Fitting an antibody to ribosome-binding factor A

An arginine juts from a helix near the start of Phytoplasma ribosome-binding factor A, where acidic side chains from both halves of an antibody Fv meet it. That Fv is our starting binder. All structures and effects on binding here come from a computer model's assessment of the interface, not from measurement.

Target sequence: MKNISIQRRTSLIKELMVGIINNVIQNDQIGHISITDVELSNDLSFSTIYYTILKDSKENLLLVANLIKENKKRIRSQLANELKQIKKIPDLIFKYDRSYEEGAKIDKILKDLKE

Starting binder: VH: EVQLVESGGGLIQPGGSLRLSCAASGLTISSQVLSWVRQAPGKGLEWVSVIEPDGSTYYADSVKGRFTISRDNSKNTLYLQMNSLRAEDTAVYYCARYYFVLWSWGQGTLVTVSS VL: DIQMTQSPSSLSASVGDRVTITCQASQDILLFLNWYQQKPGKAPKLLIYDASNSLTGVPSRFSGSGSGTDFTFTISSLQPEDIATYYCQQDESDPWTFGQGTRLEIK

The two are predicted to dock like this:
């Protein structure tokens, strides 16, 4: 069970990150970057940000990953600005959320069985 | 400058009702985790209630069914409605705001419940 | 509920002394332990969060350590203005619970 302190911190980071990442990364090919989940490590030093994009071609997945890599420092700096009174904020790890892919795979299997 | 200012405390007879207010300035309460914490004279600190940004509320067992936490976002004010007051509810009541890892506290308001 | 037990309940020390206060949780709370200072007639003031992280503006003589169930708060060189009651508090789970407090006095 996720403790309440982690839950509250990850919920706030998720809320802030949607605005931050889409402000820092503006690319018509990628479009809007959705934040699907946020995790915080047990030692509180790392936060994993899970994201998706609607046009999830292989080309676009590589592009969004590179844009995030190039802008990670800027993204973290904007998060730090939102949390000004805190001396230590977590380092950010971005991962593409593959749970949607697994759900779509299962849905396709179910549809194939009904045909 | 974040400020939390409690008001509405006073002397009340057992069984009575009282509403505490916590006016916030320098922050917007709608996106915050907000809490009431009390301290009986000469005693330690006791958590009373919390309200989440999504409106979810939680209460200590000692006050469940008698106290109601709420907020008015247009007035930037947190409330604690206290009904069926008992002598053991006598305390200084603090409002507190949690933002990521930070707890900010108001100055407190005294509630005295006695015949 | 998670019980928080502080030791000692009261303490008398001289200016310049190293002061140590301990806090024990009834179950594993990882790092989610805060330390507060409360002066008479005032609200509690957060000094240390997540067991060991001091807030901006907190004097360097205040520190915290520990994880799991055993936590320590230290004042490296006691100053006259440090007269207060000190509380540990867990926020790992609701309800947040506080230690009973440690009253610190200067000899």

Numbering runs sequentially along each chain. Binder residues are labelled heavy or light, and all others belong to the target. The arginine is Arg8, which forms salt bridges with heavy Glu52 and light Asp94. Its neighbour Arg9 pairs with light Asp50, while the CDR-H3 loop covers a hydrophobic patch made of Leu12, Ile13, Leu83 and Ile86. Each round is built on and compared with the best design so far, called the reference.

Round 1. Should heavy Tyr99Phe, in CDR-H3, be considered a downgrade from the reference?

Result: No, it is predicted to be essentially a lateral move. Removing the hydroxyl costs a hydrogen bond to the Glu82 backbone, but the ring still rests against Leu12 and Leu83. The ring therefore seems to matter more than that bond. The reference stays.

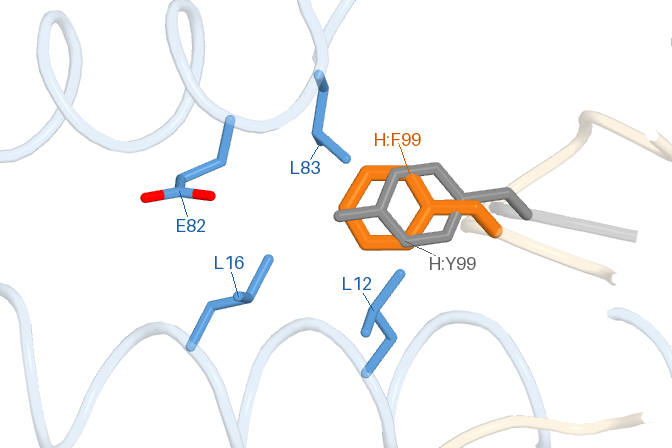
Heavy Tyr99Phe, with the old side chain in gray, the new one in orange, and target Leu12, Leu16, Glu82 and Leu83 in blue. Throughout, dashed lines are the polar contacts of just the one model drawn; a bond that most other predictions lack is treated as absent in the text.

Round 2. Is the antibody a worse binder after light Phe32Ser, in CDR-L1?

Result: No, it is predicted to bind about the same. Phenylalanine lies across Asn3, Ser5, Ile6, Arg9 and Leu44, whereas serine only hydrogen-bonds to Asn3. New contacts elsewhere, including a bond from light Glu92 to Asn3, may offset the lost packing. The replacement is not kept.

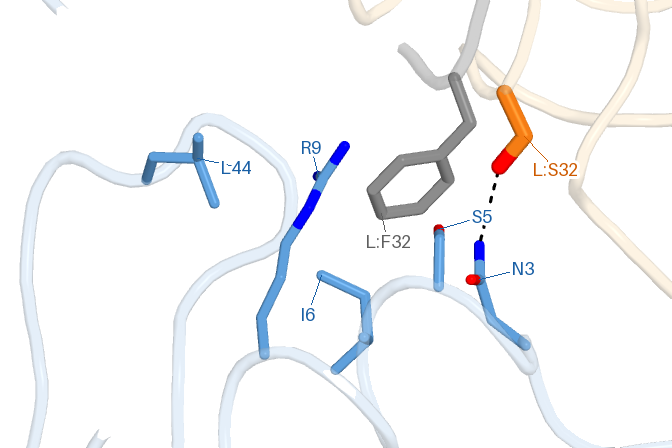
Light Phe32Ser beside target Asn3, Ser5, Ile6, Arg9 and Leu44.

Round 3. Is binding worse or better with heavy Phe100Pro, in CDR-H3?

Result: Worse, the model predicts. Phenylalanine nestles among Arg9, Leu12, Ile13, Leu83 and Ile86, and the proline variant cannot be placed reliably on the target. Proline probably leaves much of that patch uncovered, and it may also distort the loop.

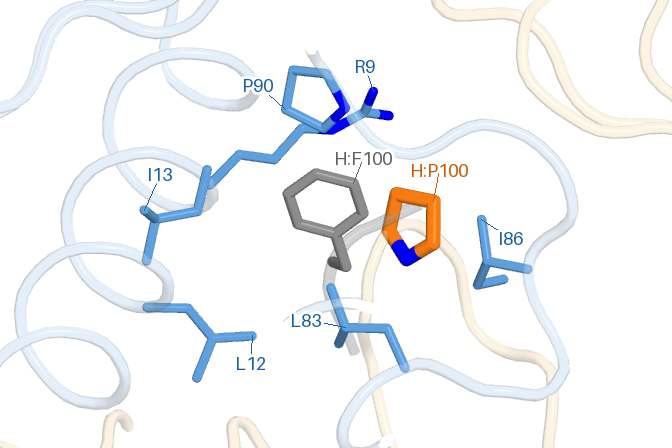
Heavy Phe100Pro with target Arg9, Leu12, Ile13, Leu83 and Ile86.

Round 4. Would heavy Phe100Ser together with light Asp50Ile, in CDR-L2, disrupt binding?

Result: Yes, predicted binding suffers. The pair removes both the ring on the hydrophobic patch and the salt bridge to Arg9, and no dependable arrangement of the complex emerges. Either loss could be responsible.

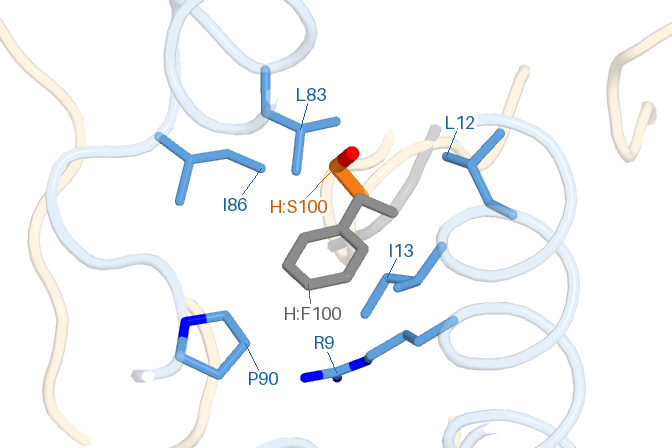
Heavy Phe100Ser, laid onto the earlier design's pose, near target Arg9, Leu12, Ile13, Leu83 and Ile86.

Round 5. Does heavy Phe100Glu with light Leu55Glu count as a downgrade?

Result: Yes, a predicted downgrade, again with an uncertain placement. Light Leu55, in CDR-L2, only grazes Lys87 in the reference. The likelier culprit is the charge brought into the hydrophobic patch, though this round cannot separate the two.

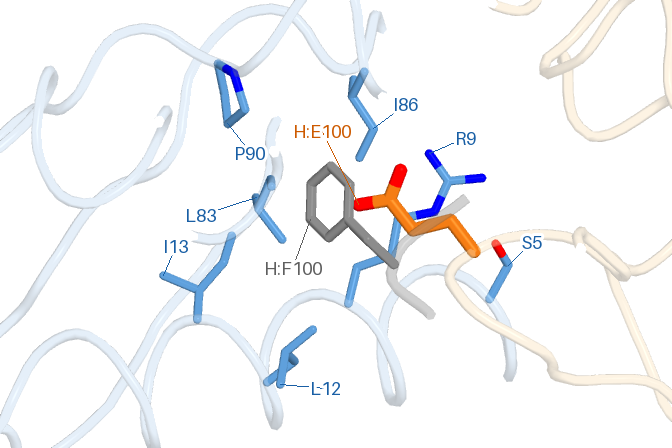
Heavy Phe100Glu, laid onto the earlier design's pose, near target Arg9, Leu12, Ile13, Leu83 and Ile86.

Round 6. Does light Glu92Leu, in CDR-L3, make a worse binder than the reference?

Result: No, it is predicted to bind better. Leucine keeps the contact with Asn3 and the backbone-to-backbone hydrogen bond with Ile4, and adds packing against Met1. A nonpolar side chain plausibly suits that methionine better than a carboxylate does. This becomes the reference.

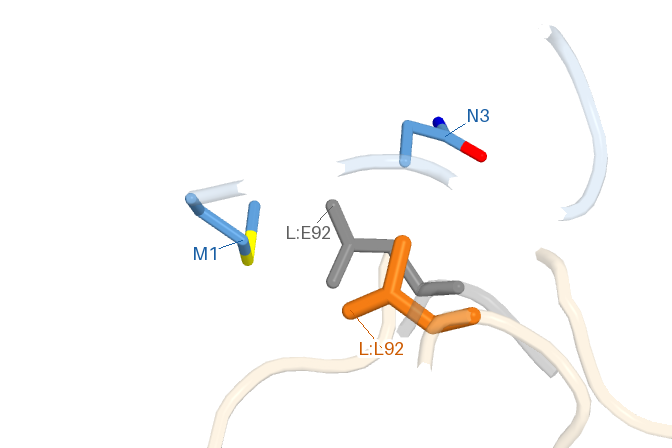
Light Glu92Leu beside target Met1 and Asn3.

Round 7. Is binding worse or better with heavy Phe100Glu alone?

Result: Worse in the prediction. The ring's contacts with the patch give way to no trustworthy pose, this time without a second replacement to blame. Even with Arg9 nearby, a carboxylate appears to be a poor match for these leucines and isoleucines.

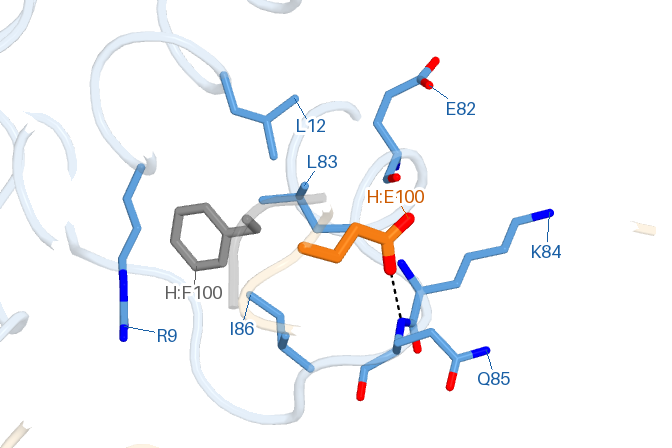
Heavy Phe100Glu with target Arg9, Leu12 and the stretch from Glu82 to Ile86.

Round 8. Would light Tyr49Gln plus light Asp94Gly disrupt binding?

Result: Yes, predicted binding is far worse, and the model cannot settle on a complex. In the reference, the framework residue light Tyr49 leans on Ile86, and light Asp94 in CDR-L3 pairs with Arg8. Losing an aromatic contact and a salt bridge together probably explains the drop, in unknown proportions.

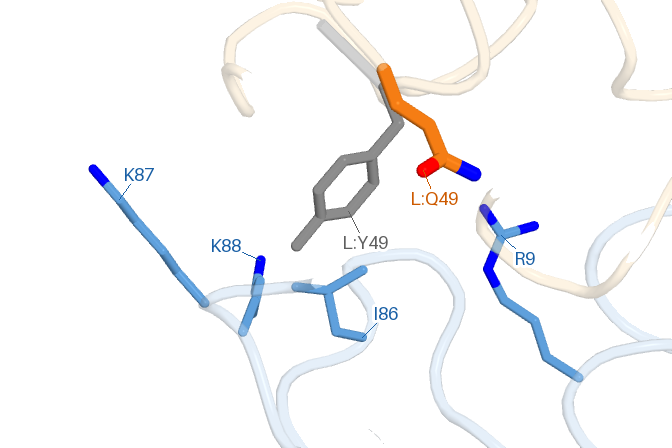
Light Tyr49Gln near target Arg9, Ile86, Lys87 and Lys88.

Round 9. Is heavy Ser31Tyr, in CDR-H1, a step down from the reference?

Result: No, the model makes it a step sideways. Serine and tyrosine both only brush Glu15, so the larger side chain seems to find little to hold at this edge of the site. Serine stays.

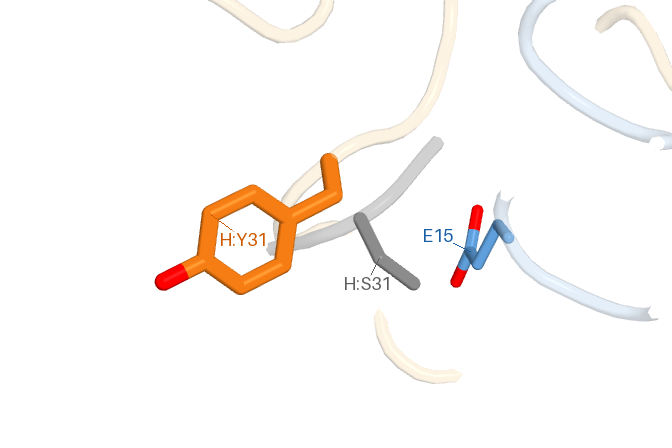
Heavy Ser31Tyr beside target Glu15.

Round 10. Is the antibody a worse binder after heavy Phe100Trp and heavy Leu102Met?

Result: No, it is expected to bind better. Tryptophan keeps Arg9, Ile13, Leu83 and Ile86, trades Leu12 for Pro90, and hydrogen-bonds to Arg9 through its backbone. Methionine makes no lasting contact where leucine touched Gln85 and Ile86, and light Tyr49 gains a bond to the Lys87 backbone. A larger ring filling the patch is an appealing explanation, but neither replacement is tested alone. Both enter the reference.

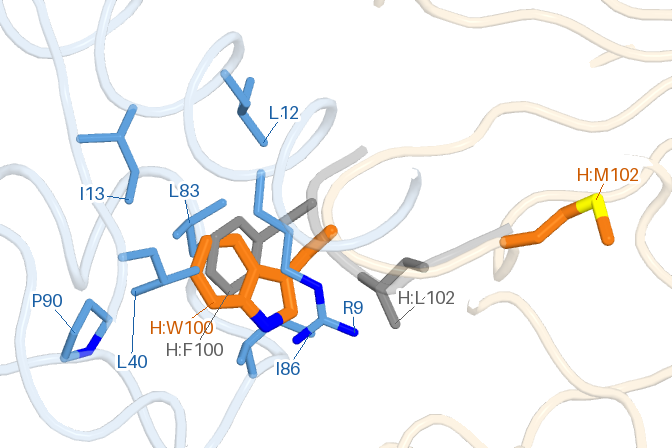
Heavy Phe100Trp and heavy Leu102Met with target Arg9, Ile13, Leu83, Ile86 and Pro90.

Round 11. Is binding worse or better with light Asp50Glu and light Leu55Val?

Result: Worse, as computed. Glutamate preserves the salt bridge to Arg9 and the contact with Leu44, while valine scarcely reaches Gln85, which leucine lay against. The cost may come from that thinner packing or from accommodating a longer acid.

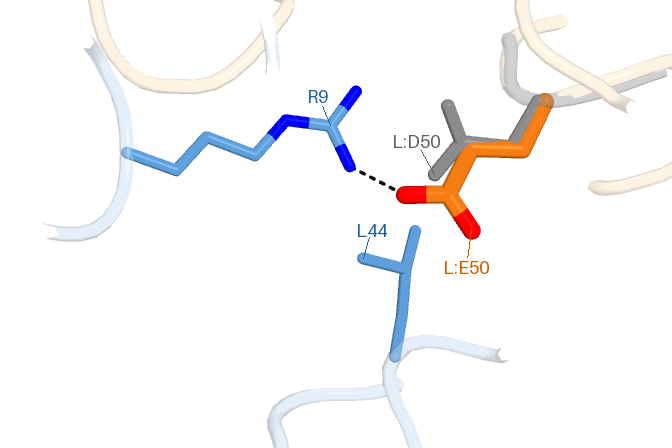
Light Asp50Glu beside target Arg9 and Leu44.

Round 12. Would light Ser54Arg, in CDR-L2, disrupt binding?

Result: No, modelled binding looks undisturbed. Serine hardly meets Lys87, and arginine brings a like charge close to it. Both side chains are flexible, which may soften the repulsion. The reference is unchanged.

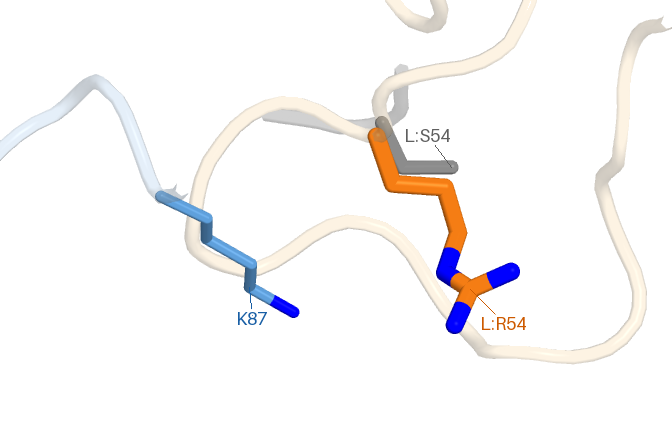
Light Ser54Arg beside target Lys87.

Round 13. Should heavy Glu52Asp, in CDR-H2, be considered a downgrade?

Result: No, it is a predicted upgrade. Either acid forms the salt bridge with Arg8, but with aspartate, heavy Val50 also touches that arginine. Heavy Tyr98 gains a hydrogen bond to Arg9, and light Thr56 one to the Lys84 backbone. The shorter acid may let the surfaces sit more snugly, and it is carried forward.

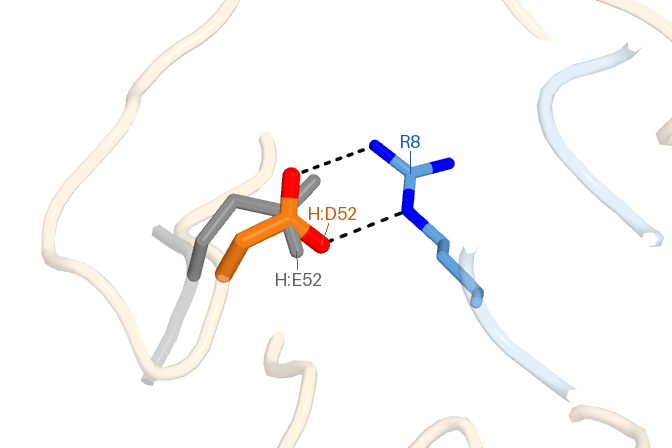
Heavy Glu52Asp beside target Arg8.

Round 14. Do heavy Tyr99Ile and light Asn53Lys make a worse binder than the reference?

Result: Yes, it is predicted to bind worse. Isoleucine only skims Leu12 and Leu83, which tyrosine covered, and hydrogen bonds elsewhere to Arg9 and the Lys87 backbone disappear. Light position 53 stays marginal, shifting from Lys88 to Leu44. The missing ring is a plausible cause, although added positive charge near a basic surface could contribute.

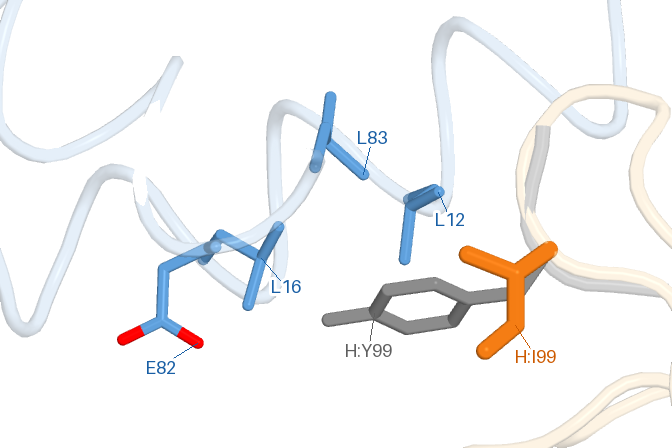
Heavy Tyr99Ile with target Leu12, Leu16, Glu82 and Leu83.

Round 15. Is binding worse or better with light Leu31Phe, in CDR-L1?

Result: Better, by the model's estimate. Leucine touches Leu44, while the broader phenylalanine spans Asp43 as well, apparently taking over this loop as light Phe32 and light Asp50 let go of Leu44. Heavy Tyr99 also gains contact with Leu16 and a hydrogen bond to Glu82. The replacement joins the reference.

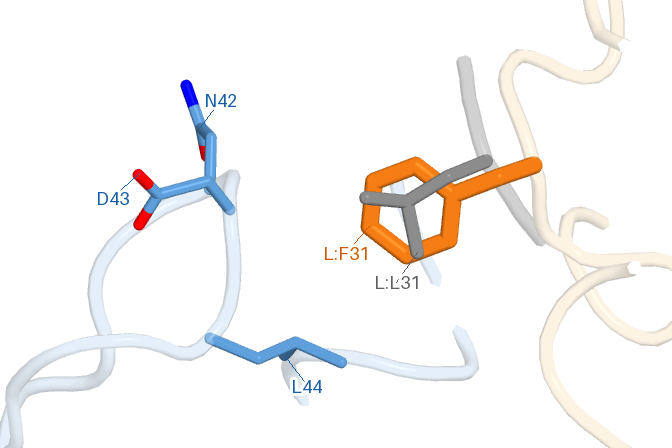
Light Leu31Phe beside target Asn42, Asp43 and Leu44.

Round 16. Would light Trp96Leu, in CDR-L3, disrupt binding?

Result: No, predicted binding is about the same. Tryptophan lies against Arg8, whereas leucine turns to Ile4, and gains and losses elsewhere seem to balance. The reference keeps its tryptophan.

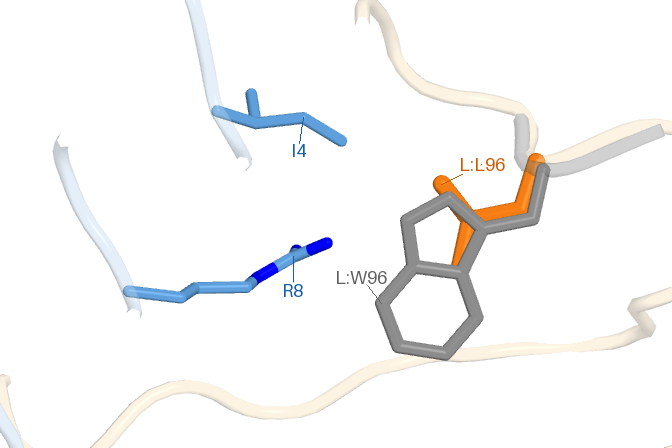
Light Trp96Leu with target Ile4 and Arg8.

Round 17. Is heavy Tyr98Leu, in CDR-H3, combined with light Trp96Leu a downgrade?

Result: No, the model rates it an upgrade. Heavy Leu98 gives up tyrosine's hydrogen bond to Ser5 but stays against Arg8, and light Leu96 again meets Ile4. Heavy Val101 gains contact with Arg9. Since the light replacement alone is neutral, the heavy one appears to make the difference, perhaps by easing crowding around Arg8, though it may need its partner. Both are kept.

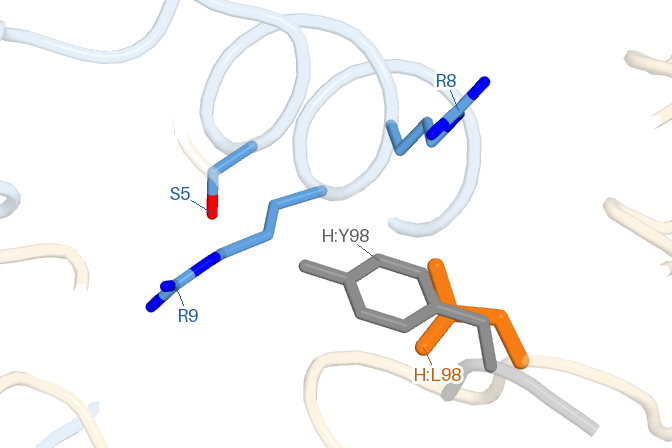
Heavy Tyr98Leu with target Ser5, Arg8 and Arg9.

Round 18. Is the antibody a worse binder after heavy Tyr99Asn and light Gln27Tyr?

Result: Yes, it is predicted to bind far worse. Asparagine leaves Leu12, Leu83 and Glu82 for Arg8 and its backbone, and light Asp91 loses a hydrogen bond to Ser5. Light Tyr27, in CDR-L1, makes fuller contact with Met1 than glutamine did. As in round 14, the lost ring is the main suspect, but its effect is not isolated.

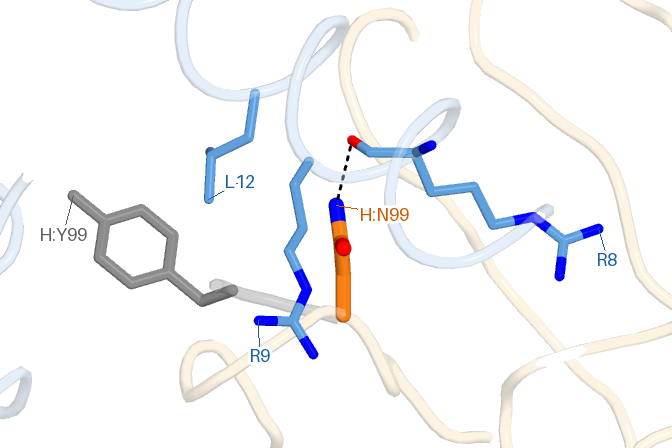
Heavy Tyr99Asn, with the old binder laid onto the new pose, near target Arg8, Arg9 and Leu12.

The best design overall is the one from round 17, which has a confidently modelled interface and is predicted to bind far better than the start. It carries heavy Glu52Asp, heavy Tyr98Leu, heavy Phe100Trp and heavy Leu102Met, along with light Leu31Phe, light Glu92Leu and light Trp96Leu.

Final binder: VH: EVQLVESGGGLIQPGGSLRLSCAASGLTISSQVLSWVRQAPGKGLEWVSVIDPDGSTYYADSVKGRFTISRDNSKNTLYLQMNSLRAEDTAVYYCARLYWVMWSWGQGTLVTVSS VL: DIQMTQSPSSLSASVGDRVTITCQASQDILFFLNWYQQKPGKAPKLLIYDASNSLTGVPSRFSGSGSGTDFTFTISSLQPEDIATYYCQQDLSDPLTFGQGTRLEIK

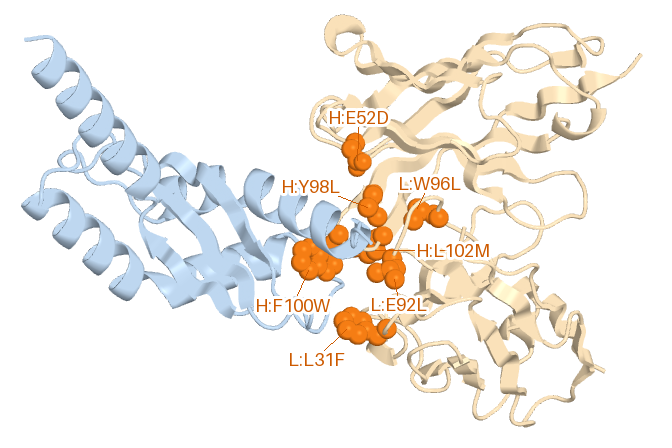
The whole final complex, with the target in pale blue, the binder in pale orange, and side chains that differ from the start as orange spheres.

What does this target want from a binder? The predictions favor large aromatic side chains on its hydrophobic patch: tryptophan at heavy 100, reaching from Leu12 and Ile13 to Ile86 and Pro90, and tyrosine or phenylalanine at heavy 99, over Leu12 and Leu83. For the arginines they favor short acids, with aspartates at heavy 52 and light 94 facing Arg8 and another at light 50 facing Arg9.

Around that core, the predictions favor nonpolar packing: leucine at light 92 against Met1, phenylalanine at light 31 against Leu44, and leucines together at heavy 98 and light 96 against Arg8 and Ile4. The best design also retains light Tyr49 on Ile86. The replacements tried at heavy 31, light 32 and light 54 make little computed difference.

The clearest thing to avoid is proline or glutamate at heavy 100. Designs with serine there, without a ring at heavy 99, or without the aspartate at light 50 or light 94 are also predicted to bind worse, though that evidence comes from paired replacements and is less certain for any one position.